Our target is a YmaF family protein from a Candidatus Fermentithermobacillaceae bacterium. The site spans strands and loops, mixing aromatic and aliphatic side chains with charged ones.

Here is the target: MEEKNEVTAREAGGQHVHDYFGRTSVDRGHFHTFTGSTNVQTVVVGGHAHEYANVTRVAENHVHRMHGVSSVQMPVMMGHVHRLQGTTTVDDNHSHVYDVYTGLQRVPRNVRRGRFFGPFRLKAEGAEPPEEPRPRRKSRVRTPEADEKP

And here is our 94-residue starting minibinder: QTLLEILKDFSPELLKALREKAKEVLSGKLKFAQIENVKFKGGEIKQINFYKEDDDDDDDESKYKASIFYRKNGQYYYFEVTIKEFLELLKKAQ

Here is the predicted structure of the unmutated complex.
């Protein structure tokens, strides 16, 4: 496998991350939204992937944590994206599933050390726990008519 | 290929659904809306999302975004535009 795009060549010269915005499945009559950024890329079989970790926004007076490793890059005309899939932690005696695609690659923000995440074995990314309730959602294939207000 | 050109390949029902969801998010009625795995002429929408990028700025329309990820003719495409721009494109796509 060799996804050879100029995106891959540019990634070899620098670190990148991806932003994502999504929501979980509806379970127990509600869902949670989440936003965040992945860690910088990690080489894997087939190209690269990104670790991610986040906390959903509040719904029904609780949150869930989510973490995992993205799919290998999916090339698009202007770069590439990744798919984030998984199941949240169990909190309040239930969990949710999620399945979202990230936006395009970008340079990490606020690299204090000027070096970026490079030698970083790690991985920084945003964390932000907002608060808000959510209606439920039926089948993630279609947008449920969850009536939620900002 | 432009986003407008692809929207013209969407069915009227799909265009109506997209317009409806985009407006519901822009107005604040919904915080997030999504359409997934919908076929259109020559392609397939993997995921279109409508959302606000942050919670604390409710009067800045530039923060309301649509992300559009689809495949057409064996190629994947990704666009990100404001919801306002997306609504204008939908209108032009008829």
């Amino acid at each position: 496998m060799e996804e050879k795009n100029e995106v891959t060549a540019r990634e070899a010269g620098g670190q990148h991350v991806h932003d994502y915005f999504g929501r979980t499945s509806v379970d127990r009559g509600h869902f949670h939204t989440f936003t965040g950024s992945t860690n910088v890329q990690t080489v894997v079989v087939g190209g690269h992937a990104h670790e991610y970790a986040n906390v959903t926004r509040v719904a029904e007076n609780h949150v869930h944590r989510m973490h995992g490793v993205s799919s290998v890059q999916m090339p698009v005309m202007m770069g590439h994206v990744h798919r984030l899939q998984g199941t949240t932690t169990v909190d309040d005696n239930h969990s949710h599933v999620y399945d979202v695609y990230t936006g395009l690659q970008r340079v990490p923000r606020n690299v204090r050390r000027g070096r970026f995440f490079g030698p970083f074995r790690l991985k920084a990314e945003g964390a932000e726990p907002p608060e808000e309730p959510r209606p439920r959602r039926k089948s993630r294939v279609r947008t449920p008519e969850a009536d939620e207000k900002p | 290929q432009t986003l407008l050109e692809i929207l013209k390949d969407f069915s009227p029902e799909l265009l109506k659904a997209l317009r409806e969801k985009a407006k519901e998010v822009l107005s604040g009625k919904l915080k997030f809306a999504q359409i997934e795995n919908v076929k259109f002429k020559g392609g397939e929408i993997k995921q279109i999302n409508f959302y606000k990028e942050d919670d604390d700025d409710d009067d800045d329309e530039s923060k309301y975004k649509a992300s559009i990820f689809y495949r057409k003719n064996g190629q994947y495409y990704y666009f990100e535009v404001t919801i306002k721009e997306f609504l204008e494109l939908l209108k032009k796509a008829q």

Every structure and outcome here is computed rather than measured. Each mutant carries swaps in the binder and is compared with the current lead, the best design so far.

We begin with p.Asp55Tyr. This loop aspartate forms a salt bridge with target Arg57 and sits near the like-charged Glu132. The predicted effect: unfavorable for binding. The binder shifts, and tyrosine rests against target Thr35 and Arg57, perhaps a poor trade for the salt bridge in this sequence.

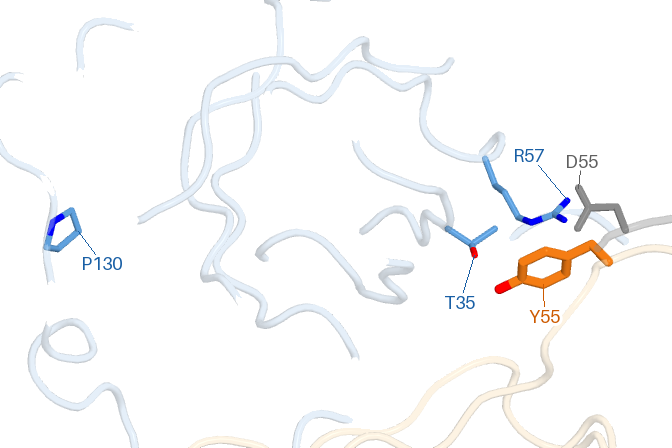
Here is p.Asp55Tyr, old side chain gray and new orange, with target Thr35, Arg57 and Pro130 in blue. Here and below, any dashes link polar atoms that lie close in one sampled model; a bond that most other predictions lack is treated as absent in the text.

Now take p.Glu36Val/p.Glu53Met/p.Gln75Arg. Strand residue Glu36 grazes target Asp99, loop residue Glu53 lies against target Phe21, and strand residue Gln75 has no regular partner. Relative to the current lead, this mutant greatly weakens the predicted association. No reliable pose emerges, and we cannot single out a culprit.

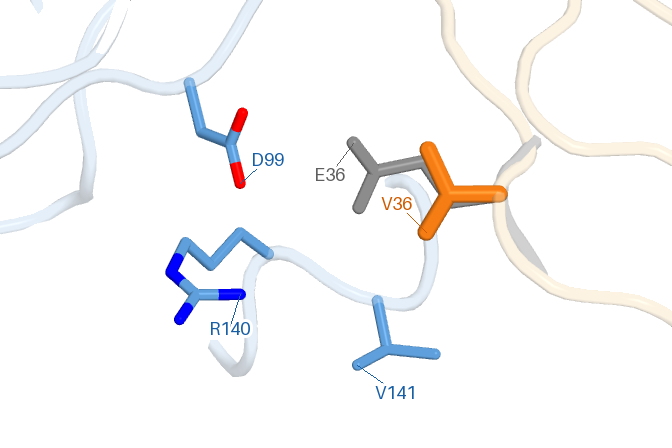
The p.Glu36Val swap is overlaid on the earlier pose, with target Asp99, Arg140 and Val141.

In p.Tyr78Leu, we replace a fourth-strand tyrosine nestled against target Val76, Val81, Gly103 and Leu104. It is worth a look, because it severely impairs predicted binding. The binder's placement becomes uncertain; leucine probably cannot cover this nonpolar patch as the broad ring does.

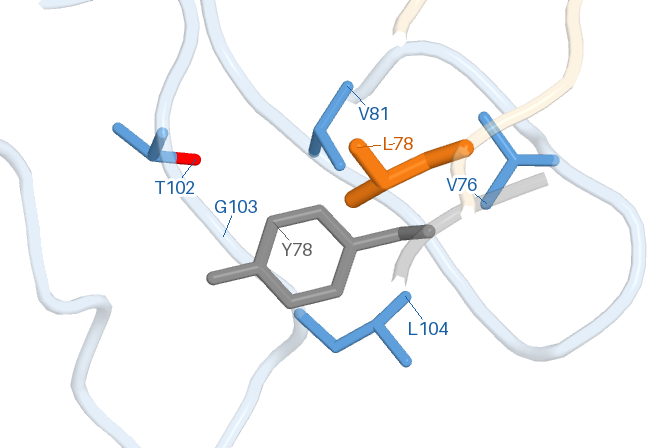
We see p.Tyr78Leu with target Val76, Val81, Gly103 and Leu104.

Next, p.Asp55Tyr/p.Asp59Tyr replaces the aspartate paired with target Arg57 and another loop aspartate that has no lasting contact. Against the current lead, this mutant wins on predicted affinity, and we keep both swaps. The pose moves, with Tyr55 against target Arg57 and Tyr59 unengaged. Since Tyr55 alone loses, the swap at 59 makes the difference here, though no direct contact explains why.

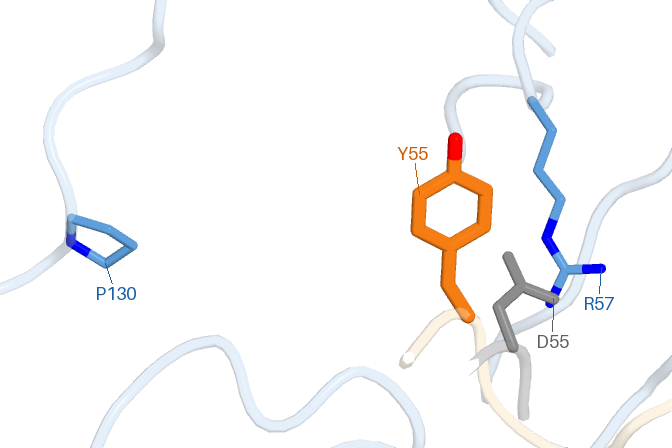
This is p.Asp55Tyr with target Arg57 and Pro130.

Consider p.Ala17Val/p.Leu30Glu/p.Asp54Gly. Helical Ala17 has no regular partner; in the loops, Leu30 brushes target Ala146 and Glu148, and Asp54 brushes target Arg57. What happens to predicted binding is that it goes down. In a shifted pose, the Gly54 backbone hydrogen-bonds to target Arg57, while Tyr55 and Tyr76 gain target Thr35 and Val76, respectively. But binder Phe32 and Glu53 both leave target Phe21, which may outweigh those gains.

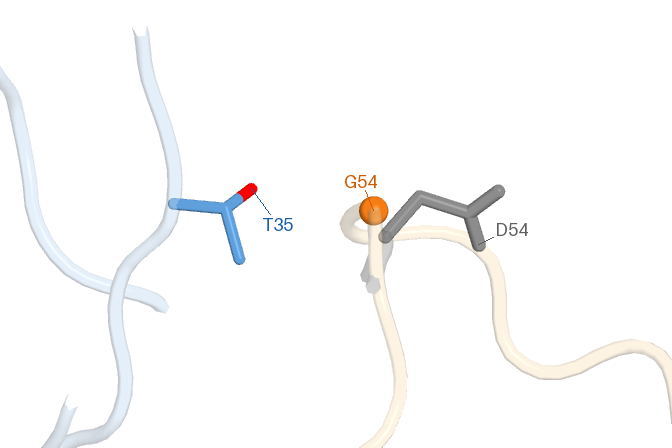
Here p.Asp54Gly appears with target Thr35, the old binder overlaid on the new pose.

With p.Lys31Glu, we reverse the charge of a loop residue that skims target Val58, Thr143, Pro144 and Glu145. The computed effect: strongly favorable for binding, so this becomes the current lead. The binder repositions, and Glu31 forms a salt bridge with target Arg57. An acid likely suits a neighborhood where arginine would repel lysine.

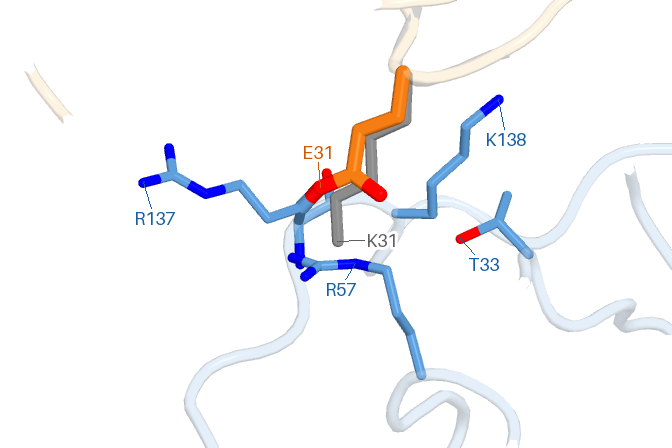
We see p.Lys31Glu in the new pose, with target Thr33, Arg57, Arg137 and Lys138.

Now comes p.Asp54Gly alone, at an aspartate that currently has no persistent contact. Relative to the current lead, it sharply weakens the modelled association. The glycine backbone again bonds to target Arg57 as the pose shifts. Binder Asn49 and Ser67 meet target Phe21, but Glu53 leaves that ring and nears the like-charged target Asp19, and Tyr76 loses target Met74. Glycine's flexibility may let the loop settle less usefully.

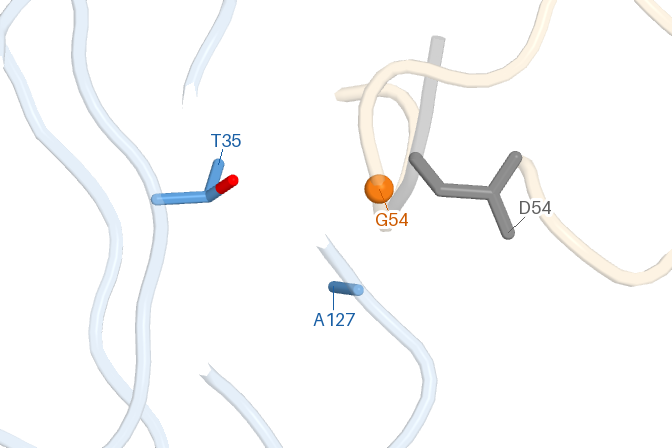
This is p.Asp54Gly in the new pose, with target Thr35 and Ala127.

In p.Lys21Leu/p.Glu31Lys/p.Tyr55Asp, we change an unengaged helical lysine and two partners of target Arg57. It is worth a look, because it badly impairs expected binding. There is no dependable pose to inspect. Undoing the Glu31 swap is a plausible cause, though the others may contribute.

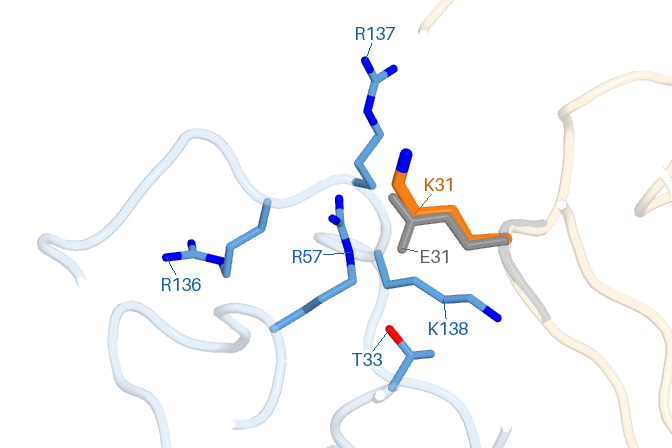
The p.Glu31Lys swap is overlaid on the earlier pose, with target Arg57, Arg136, Arg137 and Lys138.

Take p.Glu31Arg/p.Glu36Tyr/p.Phe69Lys. Glu31 pairs with target Arg57, Glu36 is now unengaged, and third-strand Phe69 lies against target Met74, Val81 and Tyr101. Against the current lead, this mutant loses heavily on predicted affinity. It cannot be placed reliably. Charge repulsion at 31 and a charge on a greasy patch at 69 could each be responsible.

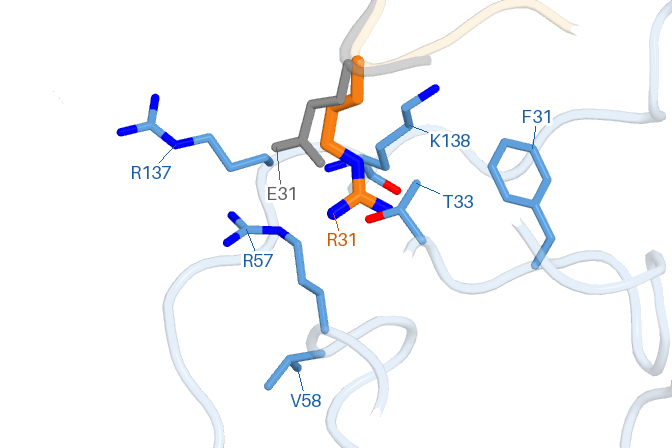
Here p.Glu31Arg is overlaid on the earlier pose, with target Phe31, Thr33, Arg57 and Arg137.

We turn to p.Gln47Trp. This second-strand glutamine hydrogen-bonds to the backbone of target Asp99 and leans on target Tyr101. What happens to predicted binding is that it plunges. No convincing pose remains; the bulky ring probably cannot reproduce glutamine's bond in the available space.

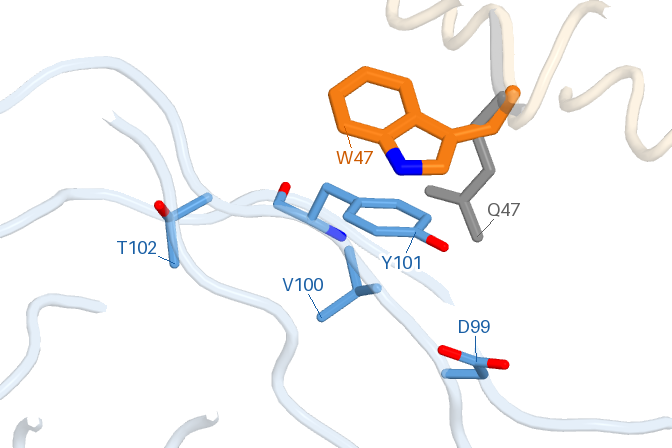
The p.Gln47Trp swap is overlaid on the earlier pose, with target Asp99 through Thr102.

Next, p.Ala17Val/p.Glu24Lys/p.Ala33Gly changes two residues in the second helix and one in the first strand, none in lasting contact with the target. The predicted effect: favorable for binding, and all three carry forward. The new residues are also unengaged, but the pose adjusts: Glu31 trades target Arg57 for Arg142, and Tyr55 hydrogen-bonds to target Thr33. The benefit seems indirect, and no single swap can claim it.

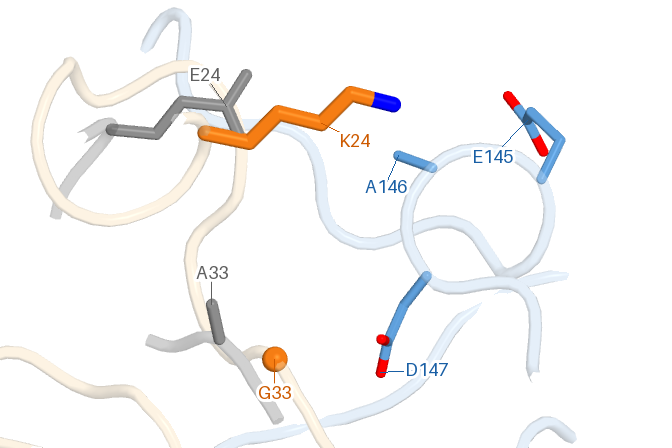
We see p.Glu24Lys/p.Ala33Gly with target Glu145, Ala146 and Asp147.

Now consider p.Gln34Glu/p.Tyr55Asp. First-strand Gln34 grazes target Arg23, while Tyr55 engages target Thr33 and Arg57. Relative to the current lead, the pair weakens the computed association. The binder shifts, forming salt bridges from Glu34 to target Arg23 and Arg142, and from Asp55 to target Arg57. Yet Glu31 loses target Arg142, so the new bridges may not repay the contacts they replace.

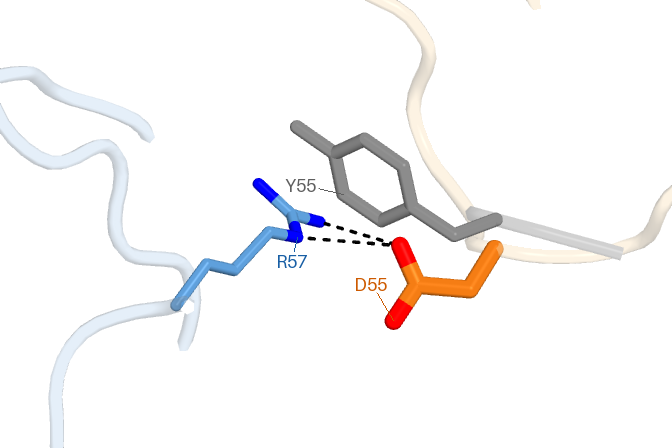
This is p.Tyr55Asp in the new pose, with target Arg57.

The swap p.Leu30Arg replaces a loop leucine in glancing contact with target Val141 and Ala146. It is worth a look, because it hardly moves predicted binding, and the current lead stays. Arg30 forms a salt bridge with target Glu145, Glu31 switches from target Arg142 back to Arg57, and Tyr55 loses its bond to target Thr33. Gains and losses seem to cancel.

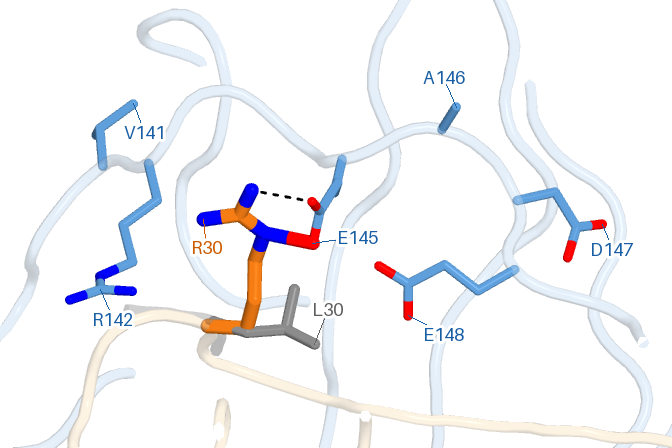
Here is p.Leu30Arg with target Val141, Arg142, Glu145 and Ala146.

In p.Ile35Phe/p.Gln47Ala/p.Tyr51Leu, all three positions lie in strands. Ile35 meets target Pro150, Gln47 holds target Asp99 and Tyr101, and Tyr51 rests on target Phe21. Against the current lead, this mutant loses by a wide margin on modelled affinity. In an altered pose, Phe35 finds target Pro144, and Leu51 touches target Phe21 and Thr33. Ala47 holds nothing, Lys46 loses target Tyr101, and Glu31 loses target Arg142. Removing the glutamine anchor plausibly contributes.

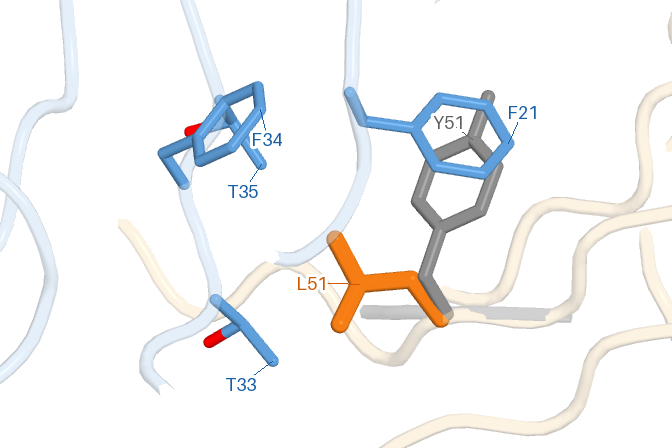
We see p.Tyr51Leu in the new pose, with target Phe21, Thr33, Phe34 and Thr35.

Take p.Leu30Phe/p.Gln47Arg/p.Tyr76Leu. Leu30 skims target Val141 and Ala146, Gln47 engages target Asp99 and Tyr101, and fourth-strand Tyr76 lies against target Met74. What happens to expected binding is that it falls steeply. Phe30 reaches target Glu145, Arg47 preserves glutamine's contacts, and Leu76 meets target Val76 and the Met77 backbone. As the pose moves, however, Lys46 loses target Tyr101, and Glu31 and Tyr55 lose contacts with target Thr33. Those losses may explain the fall, but we cannot assign it to one swap.

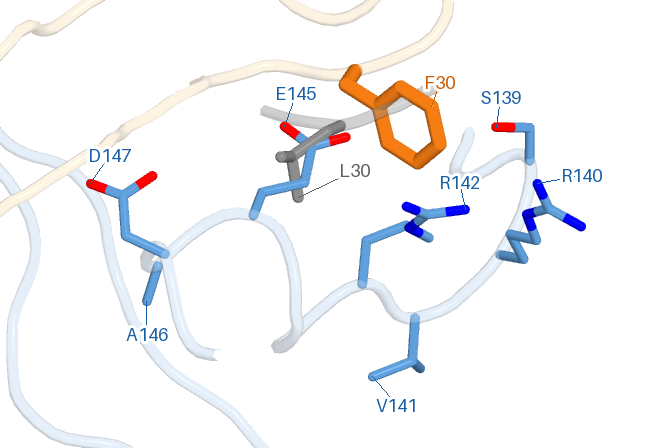
This is p.Leu30Phe with target Val141, Arg142, Glu145 and Ala146.

The best design overall is therefore p.Ala17Val/p.Glu24Lys/p.Lys31Glu/p.Ala33Gly/p.Asp55Tyr/p.Asp59Tyr. It is predicted to bind far better than the start, with a confidently modelled interface.

Its sequence is: QTLLEILKDFSPELLKVLREKAKKVLSGKLEFGQIENVKFKGGEIKQINFYKEDYDDDYDESKYKASIFYRKNGQYYYFEVTIKEFLELLKKAQ

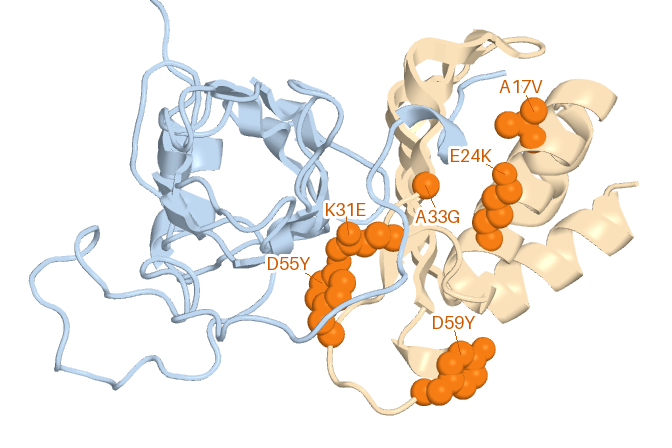
The whole complex shows the target in pale blue and the binder in pale orange, with side chains changed from the start as orange spheres.

So what does this target want? The predictions favor an aromatic face, with binder Phe69, Tyr76 and Tyr78 covering the patch around target Met74, Val76 and Val81; the evidence is clearest for Tyr78. They favor glutamine at 47, bonded to the backbone of target Asp99 and joining Lys46 against target Tyr101. They keep binder Phe32, Tyr51 and Glu53 around target Phe21. And they favor an acid at 31, within reach of target Arg57 or Arg142, plus tyrosine at 55 when accompanied by tyrosine at 59.

They argue against a positive charge at binder position 31, tryptophan at 47, glycine at 54 and leucine at 78, and they show no reward for extra salt bridges that displace existing contacts.